Student: One phenylalanine on a strand of the target meets both main helices of the starting minibinder. The target is a CheW-like domain-containing protein from a Gammaproteobacteria bacterium.

Target sequence: MSDDQIKCIVLKVNDDALLMPNASVAEIVPIKNIINVANKPVWMLGYLDWRGNSVPLISFEAMGGVRMPSLATGTVKAAVLFSIGEDKNIPYVSILMQGAPSIVSVREEDIMASEVVNNHPAIEEKIEIDGTAYSIVNIERLEELVKEVLTH

Starting binder: MSKSELIRIFADQILRTVENFLKNFPDMSKEEKEEFAPIFLDSMAGQVRFAEFYEETKELLEEEIRK

Predicted structure:
Amino acid sequence: MSDDQIKCIVLKVNDDALLMPNASVAEIVPIKNIINVANKPVWMLGYLDWRGNSVPLISFEAMGGVRMPSLATGTVKAAVLFSIGEDKNIPYVSILMQGAPSIVSVREEDIMASEVVNNHPAIEEKIEIDGTAYSIVNIERLEELVKEVLTH
Amino acid sequence: MSKSELIRIFADQILRTVENFLKNFPDMSKEEKEEFAPIFLDSMAGQVRFAEFYEETKELLEEEIRK
Repeated sequence: MSDDQIKCIVLKVNDDALLMPNASVAEIVPIKNIINVANKPVWMLGYLDWRGNSVPLISFEAMGGVRMPSLATGTVKAAVLFSIGEDKNIPYVSILMQGAPSIVSVREEDIMASEVVNNHPAIEEKIEIDGTAYSIVNIERLEELVKEVLTH
Repeated sequence: MSKSELIRIFADQILRTVENFLKNFPDMSKEEKEEFAPIFLDSMAGQVRFAEFYEETKELLEEEIRK
């Protein structure tokens, strides 16, 4: 009997729920200050100062070219992700969250394919688990897109 | 994409996270190692598939800090 259950985290963004292994997330932190940058795509929100690192902060949904996230009043949080790429100059990236995260243990048998068309460059696949829709993040592609912006 | 391929994507993301962190860890300062080792271990904690690997990884990080 295979132990195929993987502990995943759900990161809520505007109109979507992102799914990735919990191990991919280093920390979820409140956003206090964003260091703005000029001449960047709208989804590149700037940088966070996180534990001595200048971490790029992105809007995941805006990266897909759809809707800019709403900056709600009150505390807004970012999920800081460990890099899986080989570029040592980008050890972390972060995603603006639009709500509280949650934990889901994912089993192969629970996954159902989604009929929703995927037009997002950093979504690997859209799936359903128990009737709830999720987008599996392609973390490598996410990092590649950020790197391309930072090296222009 | 099949269900087994999707599960492998998650497992691959975990493995690559571990590999990348372990590759970069020796180059951190002692203060960075002491700060980021617990953060990394905490993110890995509770992954049933990697439970045995977790303890080995913890020992490796602790030894590297002592160098």

Tutor: That is target F82, touched by binder T17, F21 and F40. Swaps are always in the binder, and the partners they touch are in the target. Every structure, and every gain, loss or tie, is a computed estimate rather than a measurement.

Student: Take L6A/I9V. L6 rests on target I111, E125 and I136, and I9 on E124. Is the predicted binding stronger or weaker?

Tutor: Neither; it is comparable, so the starting design remains the incumbent. A6 hardly reaches its partners, while V9 keeps E124. New contacts elsewhere, including binder I7 against target V106, may compensate.

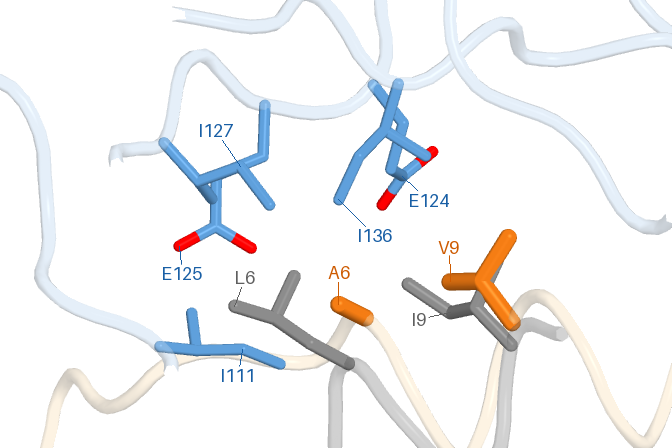
L6A/I9V near target I111, E124, E125 and I136, with old side chains gray, new ones orange and target residues blue. Here and below, any dashes link polar atoms that lie close in one sampled model; the text counts only contacts that most of the models share.

Student: In S4E/Q13L, S4's backbone hydrogen-bonds to target E108, while Q13 touches P21 and I139 and bonds to V137's backbone. Is this variant expected to bind less well?

Tutor: Yes, far weaker binding is predicted. E4 only grazes E108, possibly repelled by its like charge. L13 adds contact with I84, but its side chain cannot hydrogen-bond. Either swap could be responsible.

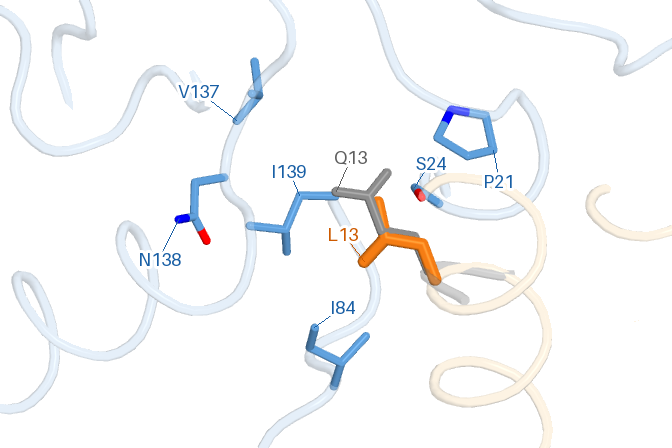
Q13L beside target P21, I84, V137 and I139.

Student: For M1N/A11M, M1 brushes target E124 and E125, and A11 brushes I6. Is the predicted effect on affinity positive, negative or null?

Tutor: Null, so the incumbent stays. N1 hydrogen-bonds to both glutamates and M11 settles against I6. Bonds at an exposed chain end may gain little over bonds to water.

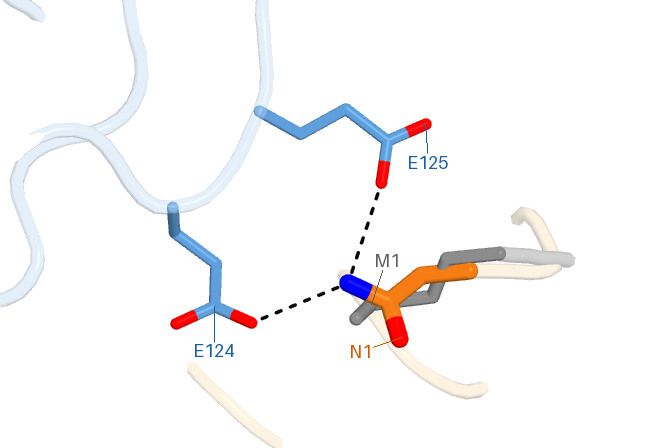
M1N beside target E124 and E125.

Student: What about N20E/I39L? N20 touches target I84 and bonds to the backbone of S83 and G85; I39 lies against A26 and R51. Stronger or weaker?

Tutor: Weaker, in the prediction. E20 loses those bonds, plausibly because glutamate lacks asparagine's hydrogen donor. L39 also trades A26 for W50, so the cause is unresolved.

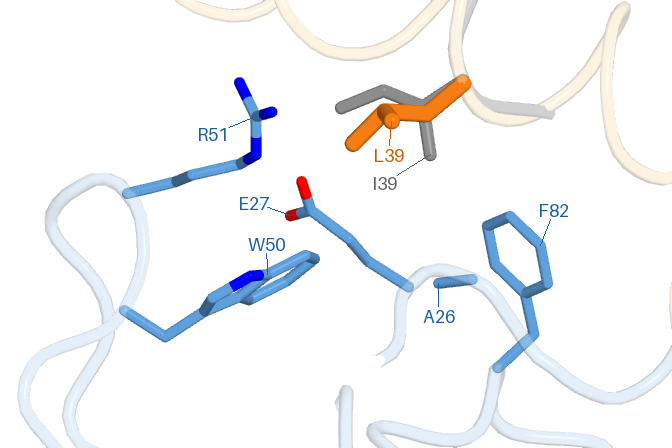
I39L among target A26, W50 and R51.

Student: With N24L/F36I, N24 starts against target K88, and F36 against W50, R51 and Y92. Is it predicted to bind less well than the incumbent?

Tutor: No, comparable binding is expected, and neither swap is kept. L24 adds P91, while I36 retains only W50. Perhaps gain and loss cancel, or position 36 needs no ring.

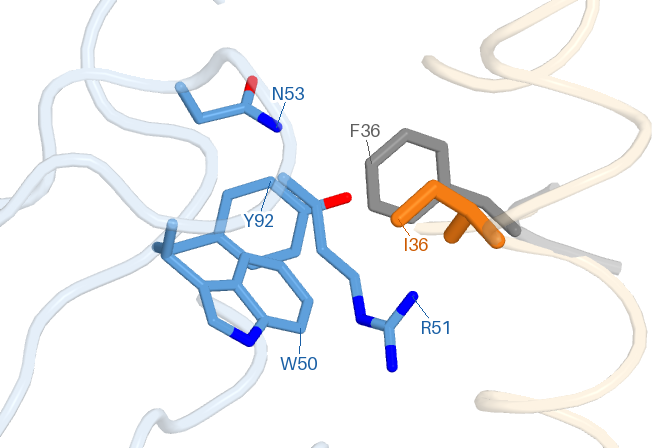
F36I near target W50, R51 and Y92.

Student: Consider K3Q/N20E/F40Y. K3 touches target E108 and I111, bonding to the latter's backbone; N20 bonds to S83 and G85; F40 meets F82. What is the predicted effect on affinity?

Tutor: Strongly negative, as computed. No reliable bound arrangement emerges, so contacts cannot explain it. N20E has now featured in both this setback and an earlier one, though never alone.

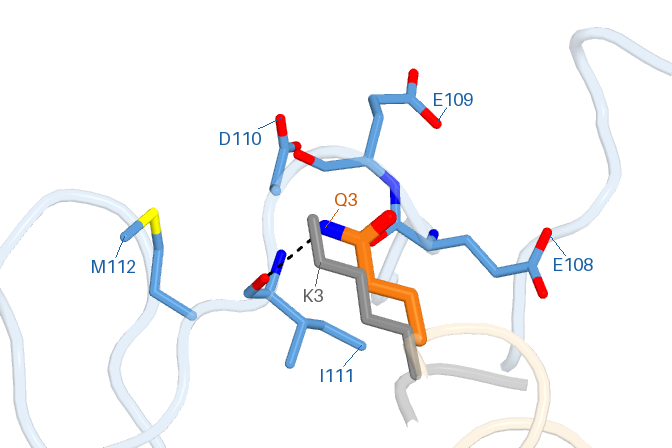
K3Q near target E108, E109 and I111.

Student: In F10L/Q47E, F10 sits among target I6, C8, L19, P21 and I136, while Q47 touches K7 and bonds to its backbone. Stronger or weaker?

Tutor: Predicted stronger, making this the incumbent. L10 keeps I6, C8 and P21, and E47 keeps the backbone bond. Binder Q13 now bonds to target I139's backbone, and binder R49 reaches I6. The smaller leucine may let the helix seat better, and glutamate may suit the nearby lysine, but their contributions are not separated.

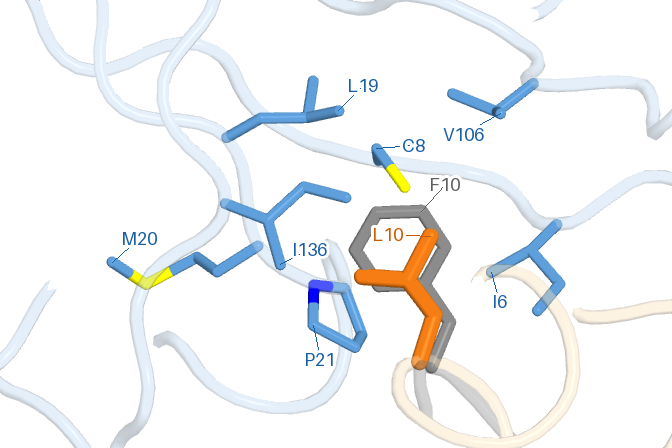
F10L among target I6, C8, L19, P21 and I136.

Student: Then K3R/V48P/A51P. K3 touches target E108 and I111, V48 skims D3, and A51 has no lasting partner. Is this variant expected to bind less well?

Tutor: No; better binding is predicted, and all three swaps join the incumbent. R3 retains I111, P48 meets Q5, and P51 stays free. Binder S43 gains hydrogen bonds to target N22 and A23, and binder A45 to K7. The prolines may stiffen the loop in a useful shape, though arginine could also contribute.

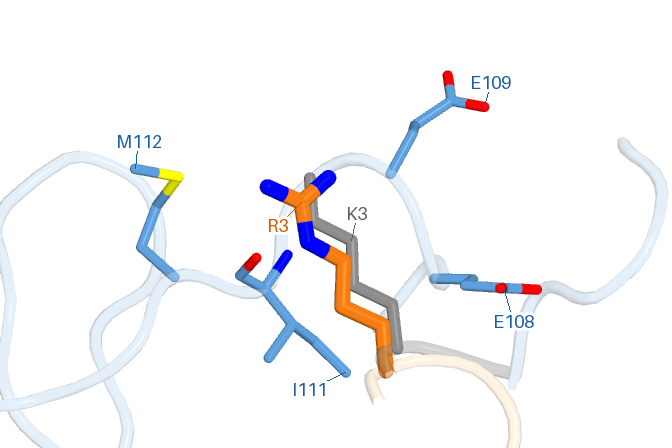
K3R near target E108, E109 and I111.

Student: For I14V/E47I, I14 covers target P21 and A23, while E47 touches I6 and bonds to K7's backbone. Positive, negative or null?

Tutor: Strongly negative, by the predictions. V14 keeps both partners, but I47 loses its own and merely grazes A23. Binder S43 also loses its bond to N22. I suspect the loop needs a hydrogen-bonding side chain at 47.

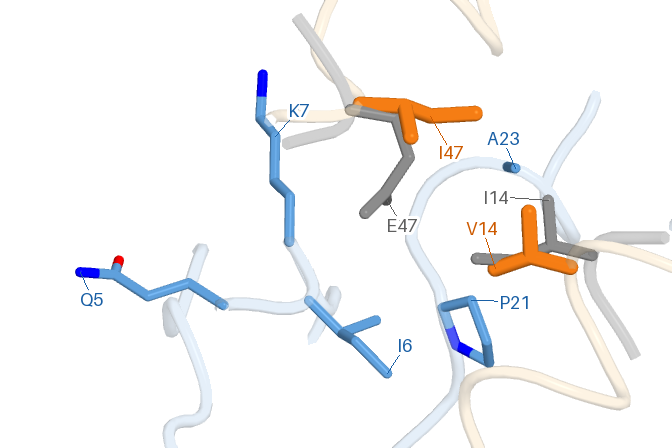
I14V/E47I near target I6, K7, P21 and A23.

Student: In R3D/F21W, R3 leans on target I111 and F21 on F82. Stronger or weaker?

Tutor: Much weaker, as modelled. Both partners remain, but binder M1, S43 and R49 lose hydrogen bonds. Aspartate may be unwelcome near acidic target E108 and E109, or tryptophan's bulk may shift the binder.

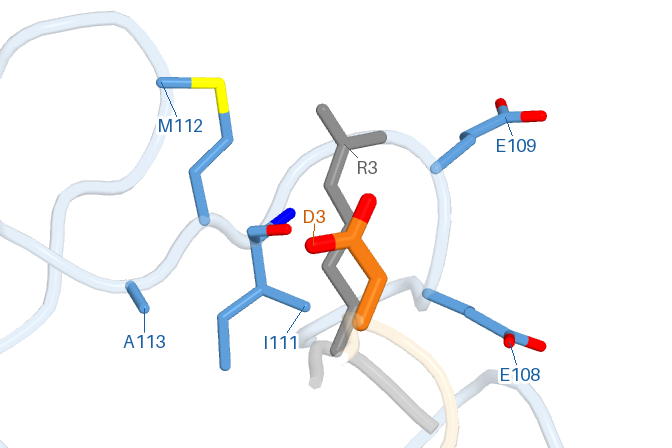
R3D near target E108, E109 and I111.

Student: Take L6I/K23W/I39M. L6 touches target I111, E125 and I136, K23 skims E86, and I39 meets A26 and R51. Is it predicted to bind less well than the incumbent?

Tutor: Yes, far weaker binding is predicted. I6 in the binder loses target I136, W23 meets K88, and M39 adds W50. Binder M1, S43 and R49 again lose bonds. Alanine at 6 was tolerated in an earlier pair, so lost packing there seems an insufficient explanation.

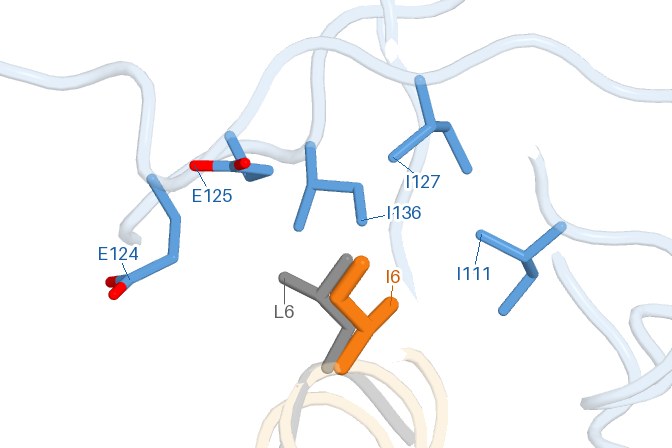
L6I near target I111, E125 and I136.

Student: For R3Y/D27E/E35W, R3 touches target I111, while D27 and E35 form salt bridges with K88 and R51 respectively. What is the computed effect on affinity?

Tutor: The estimate is strongly negative. Y3 spreads over E108, I111, M112 and A113, and E27 keeps its bridge. W35 touches R51 but cannot pair with its charge. That may be costly, as may binder L6 and L10 losing target I111 and C8.

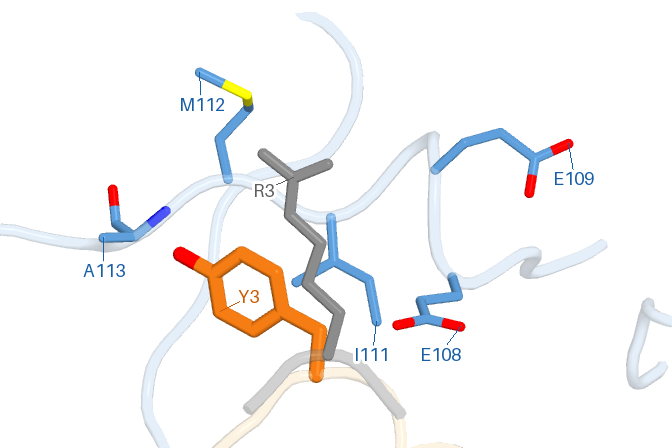
R3Y beside target E108, I111, M112 and A113.

Student: In I9L/Q13L/K23W, I9 touches target E124, Q13 touches P21 and I139 and bonds to the latter's backbone, and K23 skims E86. Stronger or weaker?

Tutor: Predicted much weaker. L9 adds I136, W23 only brushes K88, and L13 keeps just P21. Both variants containing Q13L lose a backbone bond and fare badly, suggesting that glutamine's amide matters, although neither isolates it.

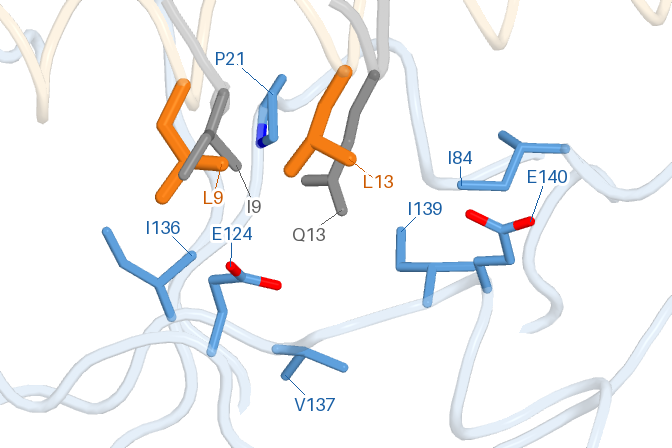
I9L/Q13L near target P21, E124, I136 and I139.

Student: What of L10F/K23Y/P48V? L10 currently touches target C8, P21 and I136, K23 skims E86, and P48 meets Q5. Is this variant expected to bind less well?

Tutor: Yes, weaker binding is predicted. F10 adds I6 and L19, Y23 meets K88, and V48 hardly holds Q5. Binder Q13 and R49 lose their bonds to target I139 and Q5. This fits a preference for leucine at 10 and proline at 48, though Y23 clouds the comparison.

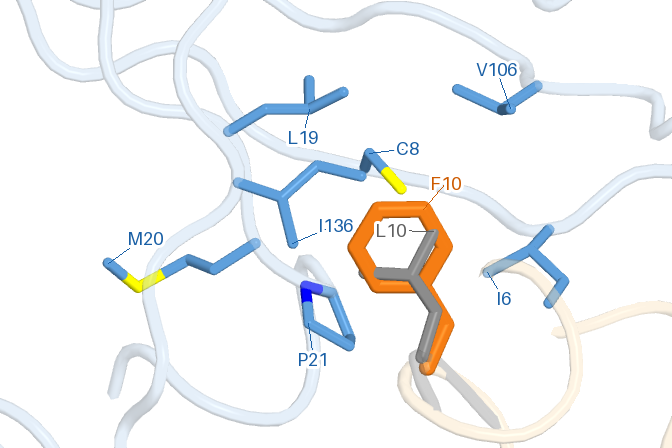
L10F among target I6, C8, L19, P21 and I136.

Student: For I7H/F36Q/E47N, I7 touches target E108 and I111, F36 touches W50 and R51, and E47 touches I6 and bonds to K7. Positive, negative or null?

Tutor: Strongly negative, as computed. H7 bonds to the backbone of D4 and V106, Q36 leaves its partners to bond with Y92, and N47 scarcely reaches K7. The new polar contacts probably fail to repay the lost packing and loop anchor. Asparagine may be too short at 47.

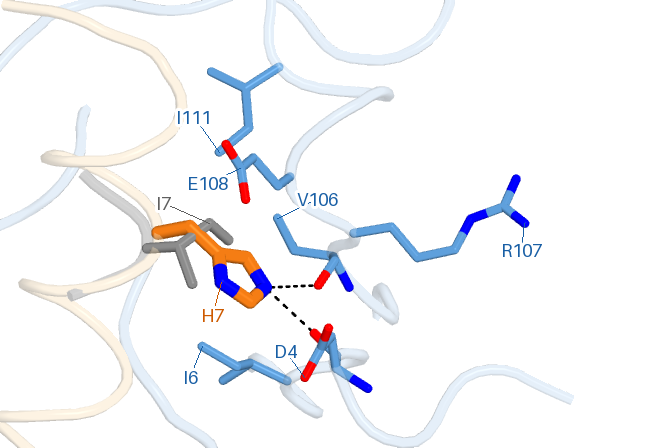
I7H among target D4, V106, E108 and I111.

Student: In I7F/P48G, I7 again starts against target E108 and I111, and P48 against Q5. Stronger or weaker?

Tutor: Weaker, by the predictions. F7 additionally reaches D4, Q5, I6, V106 and R107, while G48 only grazes D3. Binder R49 loses its hold on target Q5 and I6. Glycine may loosen the loop, or the ring may crowd it away.

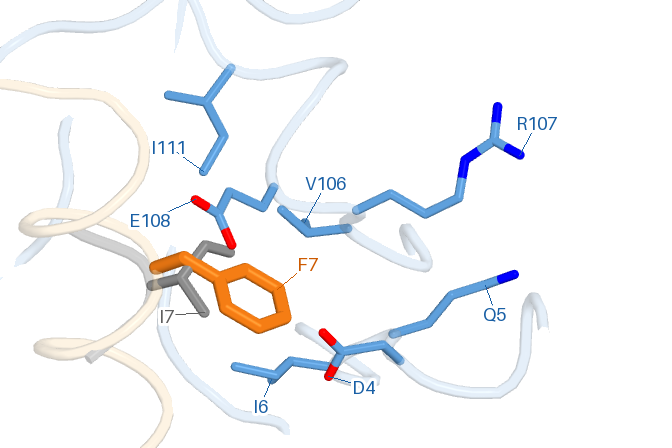
I7F among target D4, Q5, I6, V106 and I111.

Student: Consider K23Q/D27G/I39W. K23 skims target E86, D27 pairs with K88, and I39 touches A26 and R51. Is it expected to bind less well than the incumbent?

Tutor: Yes, far weaker binding is predicted. Q23 brushes K88, G27 loses the salt bridge, and W39 lies against V25, A26 and F82. Binder S43 loses its bonds to N22 and A23. Tryptophan may displace the second helix, and glycine may destabilize the first.

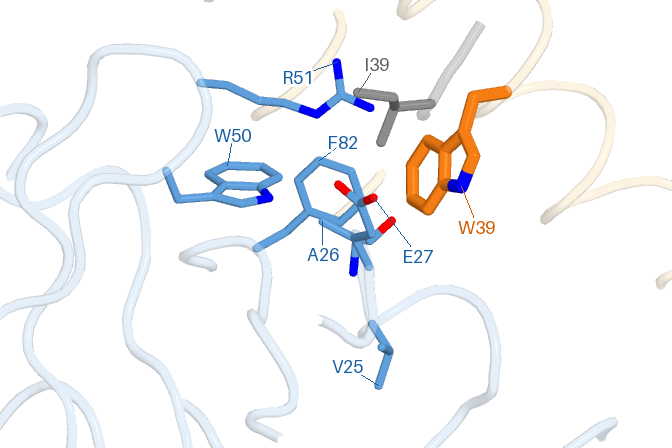
I39W near target V25, A26, R51 and F82.

Student: For I14R/T17E, I14 covers target P21 and A23, and T17 touches F82. What is the modelled effect on affinity?

Tutor: The prediction is strongly negative. R14 keeps both partners, while E17 bonds to S24 and touches F82 and I84. Placing charges against this largely nonpolar surface probably costs more in lost hydration than the new bonds return.

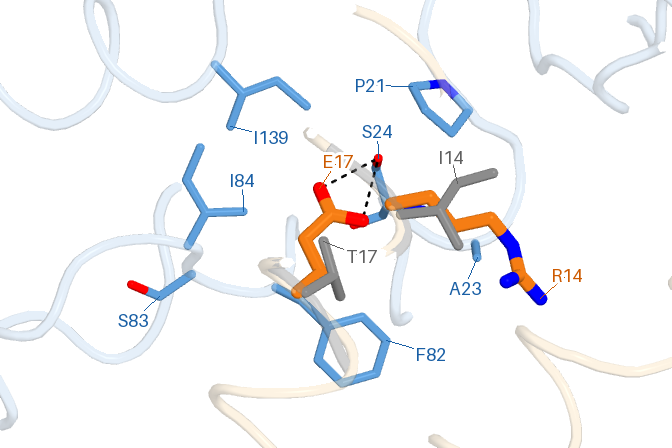
I14R/T17E near target P21, A23, S24, F82 and I84.

Student: In M1F/F36W, M1 touches target E124 and bonds through its backbone to E125, while F36 touches W50 and R51. Stronger or weaker?

Tutor: Much weaker, as modelled. F1 lies along I111, M112, A113 and E125 without the backbone bond, and W36 adds Y92. Losing that bond accompanies many large setbacks, though it could be a symptom of a shifted binder.

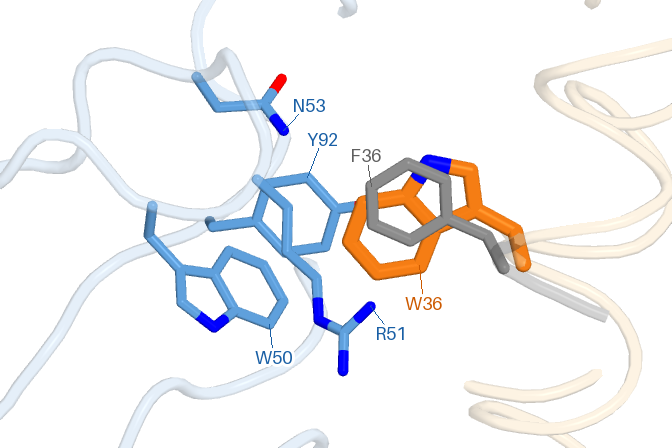
F36W near target W50, R51 and Y92.

Student: Which design comes out best overall?

Tutor: The one carrying K3R/F10L/Q47E/V48P/A51P. It is predicted to bind far better than the start, with a confidently modelled interface.

Final binder: MSRSELIRILADQILRTVENFLKNFPDMSKEEKEEFAPIFLDSMAGEPRFPEFYEETKELLEEEIRK

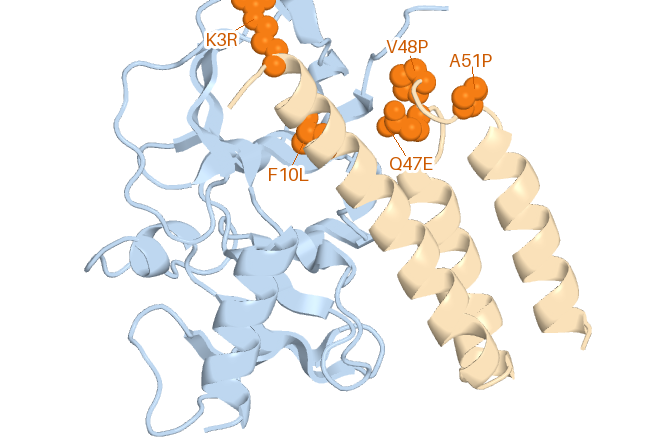
The final complex, with the target pale blue, the binder pale orange and the changed side chains as orange spheres.

Student: What does this target want from a binder?

Tutor: The predictions favor moderately sized nonpolar side chains along the first helix: binder I7 against target I111, and L10 and I14 around target P21. Binder T17, F21 and F40 cover target F82, while F36 and I39 meet the patch around target A26, W50 and R51.

They also favor well-placed polar groups. Binder Q13, N20, S43 and E47 bond to the target's backbone at I139, S83, A23 and K7 respectively. Binder R16, D27 and E35 pair with target E140, K88 and R51. A basic residue appears to suit position 3, and proline the loop at 48. Positions 6, 9, 24 and 36 tolerate some substitutions, at least in the pairs tried.

The predictions argue against charges at 14 and 17, against giving up backbone-bonding side chains, and against adding large aromatics simply to touch more surface. Since every variant combines swaps, these preferences for individual positions remain inferences.